Variants of a nanobody against a RelE family toxin

The target is a type II toxin-antitoxin system RelE family toxin from an uncultured Tessaracoccus species.

Target sequence: MAWTIEFTTKAAKAFRKLDKPVQRRIATFLRDVADGEPRRKGKPLKADLAGLWRWPVGDWRVVANLEDDVLLILVVDVDHRSRVYTQ

Starting nanobody, the first working design: QVQLQESGGGLVQAGGSLRLSCAASGRTSDLRTMGWFRKAPGKEREFVAAIRLLGGKTYYADSVKGRFAFSRDNAKNTVYLQMNSLKPEDTAVYYCVAQEFYVGDLSDPEFYDYWGQGTQVTVSS

This is the structural model for those sequences.
């Protein structure tokens, strides 16, 4: 059974501010990982002990909580990979 | 890319009924939620109803609950809003909306990726 994708309100706001082609690229990526094994790509966010997962998508980073019991990818953040660089 | 086309709007007397339709075309397999917003003059766009396409769960604004009913046809690319017991305050342009990913807050128009052109509903007293 495929994983369900949901955004937190904060992540949805960040996502909607992105240029449309970037939104489309991230959307395509998320659908691809949701159809398979989300942890096959990306890395854990181990430094924060949050148990979150991250994927690079172009110049952007997508951070999610992966809830295996309900097969949910909950996107909690979408951000430029170099926040200091883009500021 | 998805296009949404509303139909079924018009003029109706208070207490009457009207059925809106929204046909989706394009890359519709990516859609997860379809719904309706409305805009009355001098007011912000207001959430009316939505359906989560996987599982078919429906959601209604309190102001329309019990009077409006969501349905979809066999093709699932078309949704309907049956509006009964219409009131003058239901007068608005009704927009079909759709989103590609679930967001818990269904009431914020910002989170809907696709918008139809709107269909006018006018309820006279």
């Amino acid at each position: 059974m495929a994983w369900t994708i949901e955004f937190t309100t904060k992540a949805a706001k960040a996502f909607r501010k992105l240029d449309k082609p970037v939104q489309r690229r991230i959307a395509t990526f998320l659908r691809d990982v949701a159809d398979g094994e989300p942890r096959r790509k990306g890395k854990p966010l181990k430094a924060d002990l949050a148990g979150l997962w991250r994927w690079p998508v172009g110049d952007w980073r997508v951070v999610a909580n992966l809830e295996d019991d309900v097969l949910l990818i909950l996107v909690v953040d979408v951000d430029h990979r170099s926040r200091v660089y883009t500021q | 890319q998805v296009q949404l086309q509303e139909s079924g709007g018009g003029l109706v007397q208070a207490g009457g009924s009207l059925r809106l339709s929204c046909a989706a075309s394009g890359r519709t397999s990516d859609l997860r939620t379809m719904g309706w917003f409305r805009k009355a003059p001098g007011k912000e766009r207001e959430f009316v109803a939505a359906i989560r396409l996987l599982g078919g769960k429906t959601y209604y604004a309190d102001s329309v609950k019990g009077r409006f009913a969501f349905s979809r046809d066999n093709a699932k690319n078309t949704v309907y809003l049956q509006m009964n017991s219409l009131k003058p305050e239901d007068t608005a342009v009704y927009y079909c909306v759709a989103q590609e990913f679930y967001v818990g807050d269904l009431s914020d128009p910002e989170f809907y990726d696709y918008w139809g052109q709107g269909t006018q509903v006018t309820v006279s007293s």

The structures described here are predictions, and each verdict on binding is computed from them; nothing was measured in a laboratory.

The first variant carried the swap F111L in CDR3, the nanobody's longest binding loop (residues are numbered sequentially along each chain). In the starting design, the ring of F111 lay against T9, A12 and K13 on one of the target's helices, and its backbone hydrogen-bonded to R16. With leucine there, the modelled interaction got much stronger, and F111L was carried forward. L111 still rested on A12 and K13 but gave up T9 and the backbone bond. Elsewhere, the binder's F101 reached the target's F15, and the binder's D108 formed a salt bridge with K13. A likely reason is that the smaller side chain let the rest of the loop settle closer.

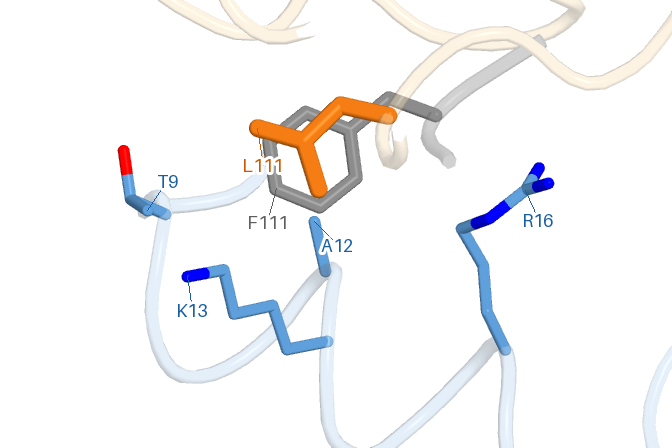
Close-up of F111L, with the old side chain in gray, the new one in orange, and target residues T9, A12, K13 and R16 in blue. These views use one predicted model apiece and draw its polar contacts as dashes; the text goes by what most predictions agree on, which may be fewer bonds.

Next came V103M, also in CDR3. V103 was a small greasy contact against the target's A12. The modelled interaction was essentially unchanged, so the working design kept its valine. M103 touched more of the target, namely F7, A12, F15 and R16, but F101 lost its contact with F15. The gain and the loss may simply have offset each other.

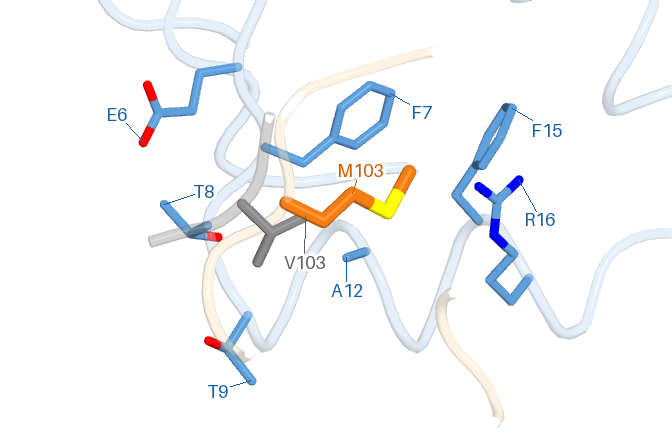
Close-up of V103M near target residues E6, F7, T8, T9, A12, F15 and R16.

The third variant made the swap Y112R, near the end of CDR3. Y112 met the target through its backbone, which hydrogen-bonded to R16; its side chain had no listed contact. The modelled interaction got weaker, and the swap was dropped. The backbone bond survived, and the binder's D105 now rested on T9, but F101 lost F15 and D108 lost its salt bridge with K13. Adding a positive charge beside the target's R16 probably did not help.

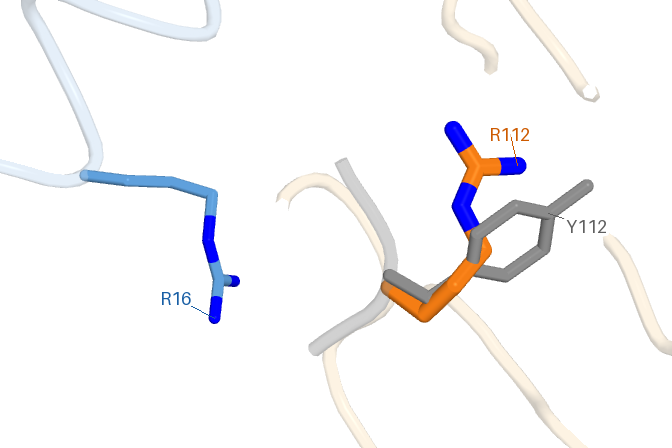
Close-up of Y112R beside target residue R16.

Attention then moves to CDR2, where R52 became glycine. R52 only grazed the target's E6, a residue of opposite charge. For R52G the modelled interaction got much weaker, and the arginine stayed. The prediction no longer placed the binder reliably, so no new contacts can be read. Glycine has no side chain to offer E6, which may be part of the reason, though so light a contact does not account for the size of the loss.

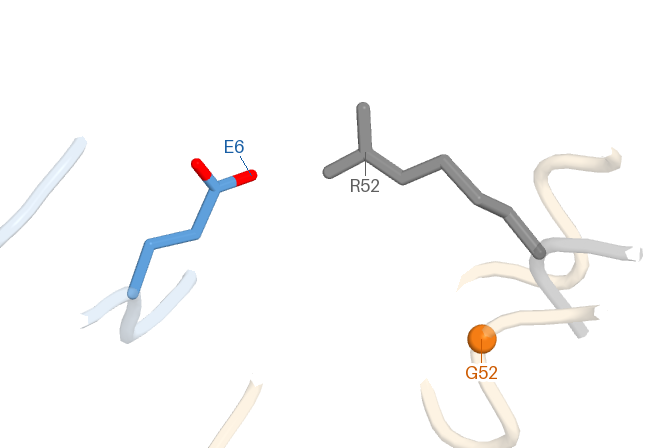
Close-up of R52G near target residue E6.

The swap E100D followed, at the start of the stretch of CDR3 that meets the target. E100 held a salt bridge with the target's R31. Aspartate carries the same charge on a shorter side chain, yet the modelled interaction got much weaker and E100 was kept. With no dependable placement of this variant, its contacts are unknown. The shorter reach toward R31 is one possible explanation.

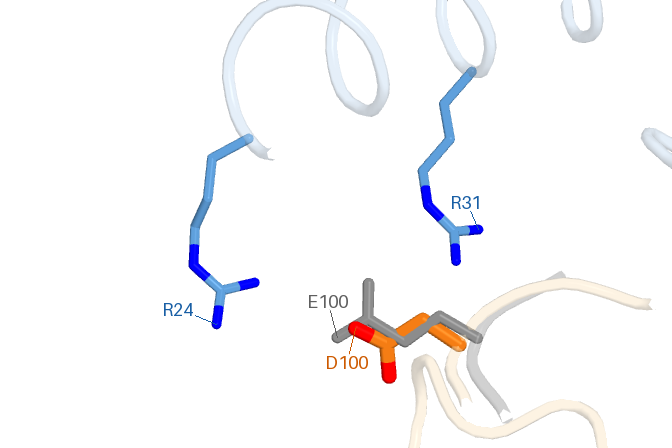
Close-up of E100D with target residues R24 and R31.

One position along, F101R replaced an aromatic ring with a long, charged side chain. F101 sat among the target's I5, F7, F15 and A27, all of them nonpolar. The modelled interaction became much weaker, and the working design did not change. The binding pose was lost from the prediction, so there is nothing to say about where R101 went. A positive charge is a poor match for greasy surroundings, and the target's R31 is also close by.

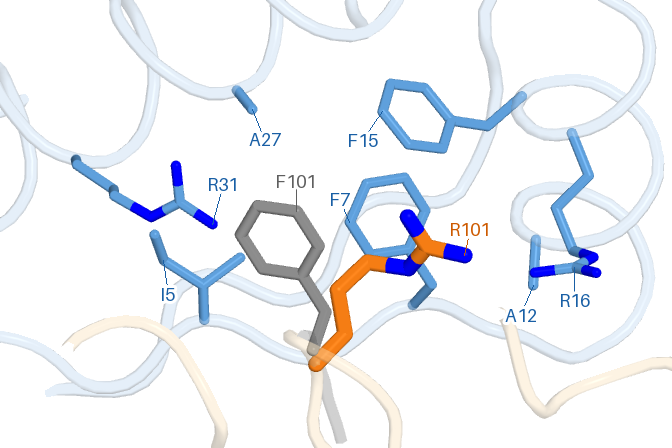
F101R laid onto the earlier design's pose, with target residues I5, F7, A12, F15, R16, A27 and R31.

Position 112 came up again with Y112T, in which the large aromatic side chain gave way to a small polar one. As before, the listed contact of Y112 was its backbone hydrogen bond to R16. This time the modelled interaction got much weaker, a larger drop than arginine had caused, and Y112 remained. No trustworthy pose came out for T112. Since the tyrosine side chain had no listed contact with the target, the contacts do not explain the loss; the ring may help to support the loop itself.

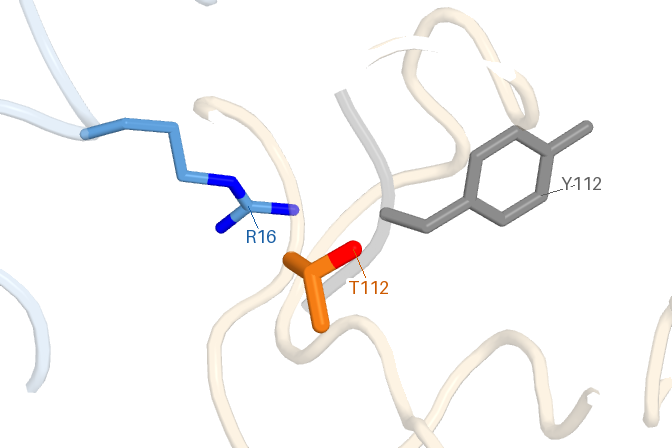
Close-up of Y112T beside target residue R16.

The next variant combined two swaps, D30S in CDR1 and F101L in CDR3. D30 lay against R31 and formed a salt bridge with it, while F101 filled the nonpolar patch of I5, F7, F15 and A27. Together they made the modelled interaction much weaker, and neither was kept. The model could not settle on a binding pose. Serine removes the charge that paired with R31, and leucine is smaller than phenylalanine, but the two effects cannot be separated here.

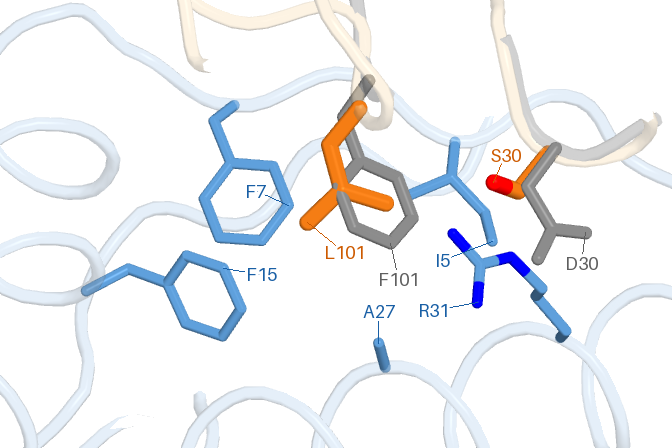
F101L and D30S laid onto the earlier design's pose, with target residues I5, F7, F15, A27 and R31.

In D105T, a charged residue of CDR3 was replaced by a small, uncharged one. D105 made only slight contact with the target's T9. The modelled interaction got stronger, and T105 joined the working design. It now rested properly against T9; F101 also touched R31, and the backbone of the binder's G104 hydrogen-bonded with that of F7. Threonine's methyl group may suit this spot better than a charged group does.

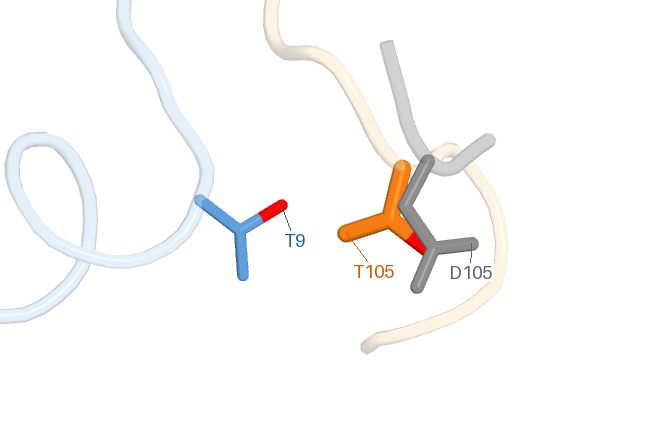
Close-up of D105T near target residue T9.

Another pair followed: L111Q and Y112W. L111, brought in by the first variant, rested on A12 and K13, and Y112 kept its backbone hydrogen bond to R16. The modelled interaction got much weaker, so both original residues stayed. Neither new side chain could be placed with any confidence. Glutamine is more polar than leucine and may have suited A12 less well, but the tryptophan could equally be to blame.

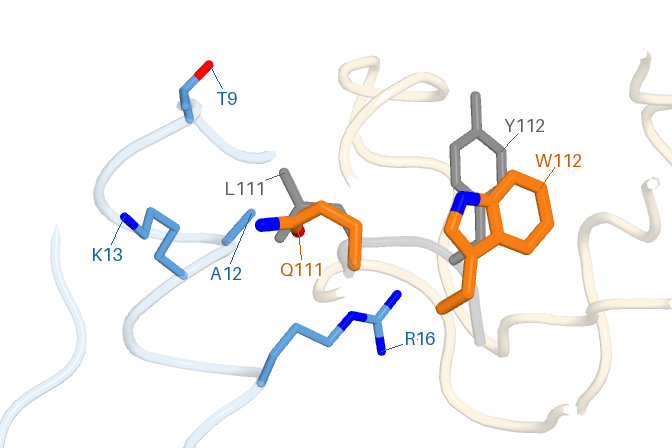
Close-up of L111Q and Y112W with target residues T9, A12, K13 and R16.

E110Q changed a single CDR3 residue, keeping the side chain's size but removing its negative charge. E110 was only loosely in touch with the target's R16. Even so, the modelled interaction became much weaker, and the glutamate was retained. The prediction gave no reliable pose to inspect. Losing a negative charge near an arginine is a plausible contribution, although such a faint contact does not explain so large a drop.

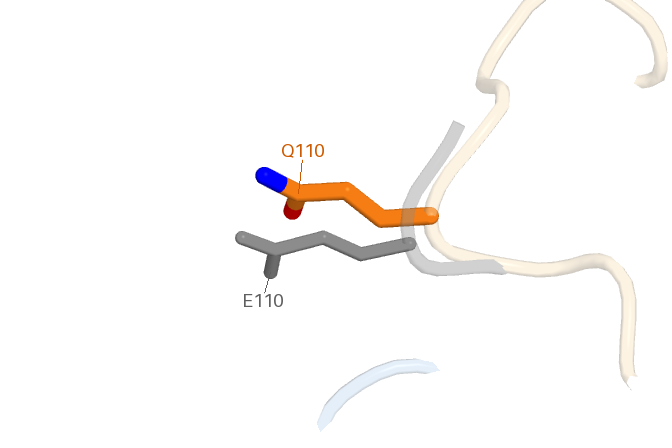
Close-up of E110Q, with no target residue close enough to be drawn.

L111Q then returned, now paired with D113E. L111 was still against A12 and K13, and D113 formed a salt bridge with R16. The modelled interaction got much weaker, and the working design stood. Once more the binder had no dependable position. D113E keeps the charge and adds length, whereas L111Q swaps a greasy side chain for a polar one; the second looks the harsher change, but this pair cannot prove it.

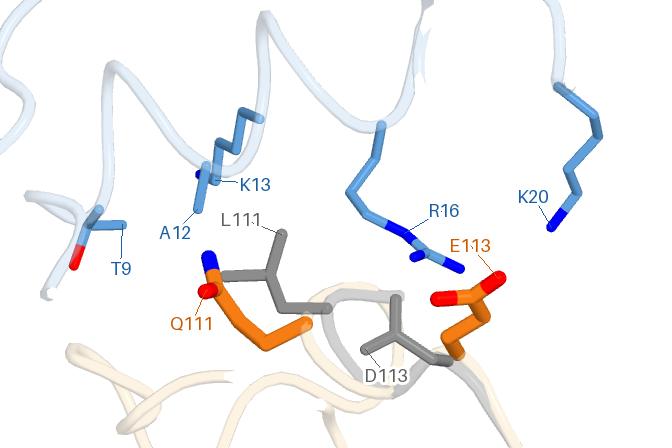
L111Q and D113E laid onto the earlier design's pose, with target residues T9, A12, K13, R16 and K20.

The following variant joined F101Y to V103A. F101 touched I5, F7, A27 and R31, and V103 touched A12. The modelled interaction got much weaker, and both swaps were discarded. Their contacts could not be read, as the pose was unreliable. Tyrosine brings a polar hydroxyl into a mostly nonpolar site, and alanine offers less surface than valine; either, or both, could be responsible.

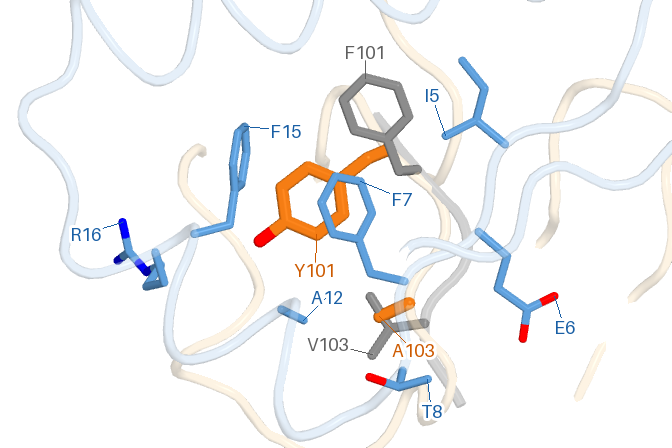
Close-up of F101Y and V103A with target residues I5, E6, F7, T8, A12, F15 and R16.

V103Y and G104E were also tried together. V103 was resting on A12, and G104 contributed only its backbone hydrogen bond with F7. The modelled interaction got stronger, and both swaps were carried forward. Y103 now covered F7 as well as A12. E104 kept the backbone bond, lay against T8, and used its side chain to hydrogen-bond with both the backbone and the side chain of T9. The binder's Y102 gained a backbone bond with I5, while D108 and L111 let go of K13. The added aromatic surface and the new polar contacts both look useful, but their shares are unknown.

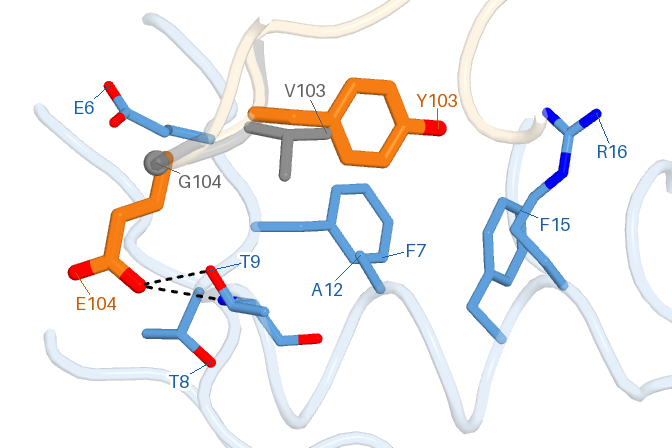
Close-up of V103Y and G104E with target residues E6, F7, T8, T9, A12, F15 and R16.

Y103D tested the new tyrosine's position alone. Y103 was lying on F7 and A12. With aspartate, the modelled interaction got much weaker, and Y103 stayed. No pose could be trusted for this variant. A small charged group is a poor partner for those two nonpolar residues, which probably explains much of the loss.

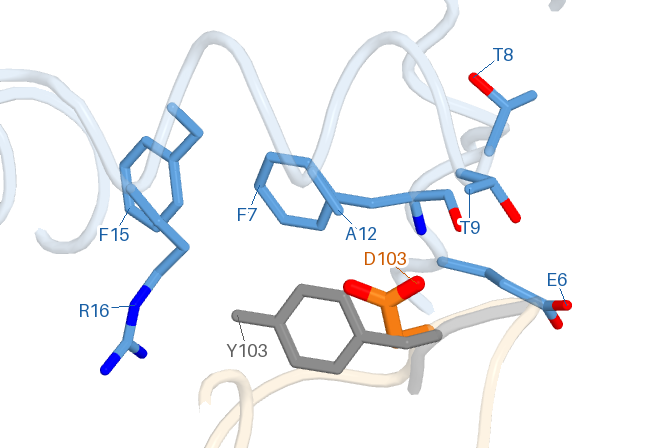
Y103D laid onto the earlier design's pose, with target residues E6, F7, T8, T9, A12, F15 and R16.

Next, Y103T was combined with L111G. Y103 covered F7 and A12, and L111 now rested on A12 and R16. The modelled interaction got much weaker, leaving the working design as it was. The model again failed to fix the binder in place. Both swaps remove nonpolar surface around A12, a likely common cause, though neither was tested alone.

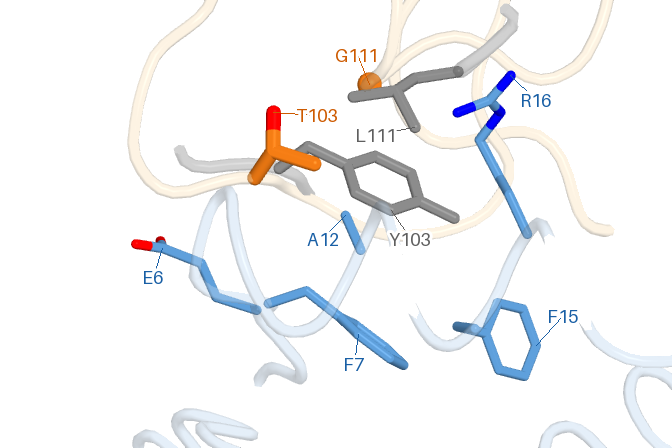
Close-up of Y103T and L111G with target residues E6, F7, A12, F15 and R16.

The last variant, E100R, reversed the charge at a position seen earlier. E100 still held its salt bridge with R31. The modelled interaction got weaker, and the glutamate was kept. R100 ended up near both R16 and R31, where like charges should repel. The drop was smaller than with E100D, which had been tried on an earlier working design; the contacts do not explain that difference.

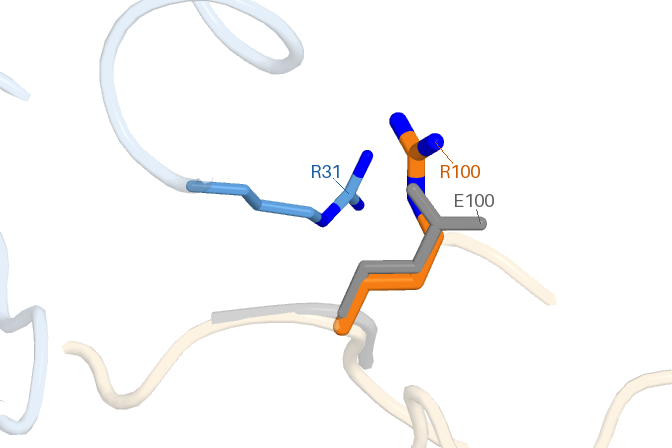
Close-up of E100R beside target residue R31.

The best design overall is therefore the working design that came out of V103Y and G104E, which also carries F111L and D105T. Its modelled interaction is much stronger than the starting nanobody's, though its predicted interface is only moderately certain.

Final nanobody: QVQLQESGGGLVQAGGSLRLSCAASGRTSDLRTMGWFRKAPGKEREFVAAIRLLGGKTYYADSVKGRFAFSRDNAKNTVYLQMNSLKPEDTAVYYCVAQEFYYETLSDPELYDYWGQGTQVTVSS

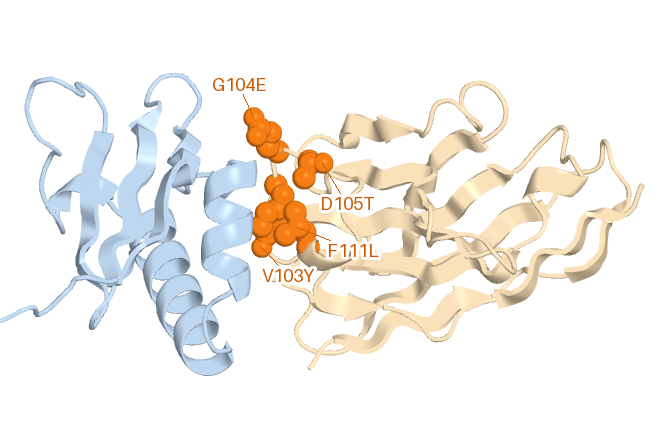
The whole final complex, with the target in pale blue, the binder in pale orange, and the side chains that differ from the start as orange spheres.

What the predictions favor is a CDR3 that is greasy in the middle and acidic around it. The target offers a nonpolar patch, I5, F7, A12 and A27, edged by the positive charges of R16 and R31. At 101, phenylalanine fills the patch; arginine there was costly, and leucine and tyrosine failed only in company with other swaps. At 103, a nonpolar or aromatic side chain fits: valine and methionine came out level, tyrosine did well alongside E104, and aspartate should be avoided. At 111, leucine was preferred to phenylalanine, while glutamine and glycine appeared only in losing pairs.

Around that core, glutamate at 100 is favored for R31, over both aspartate and arginine. D30 and D113 pair with R31 and R16, but were changed only together with other residues, so their own worth is less certain. E110 is best left acidic, and R52, which forms a salt bridge with E6 in the final model, is best left in place. Glutamate at 104 and threonine at 105 suit the polar T8 and T9, with the credit for E104 shared with Y103. Y112 should stay a tyrosine, even though its contacts do not show why. Above all, the predictions warn against positive charge facing R16 and R31, and against charged side chains pressed into the nonpolar patch.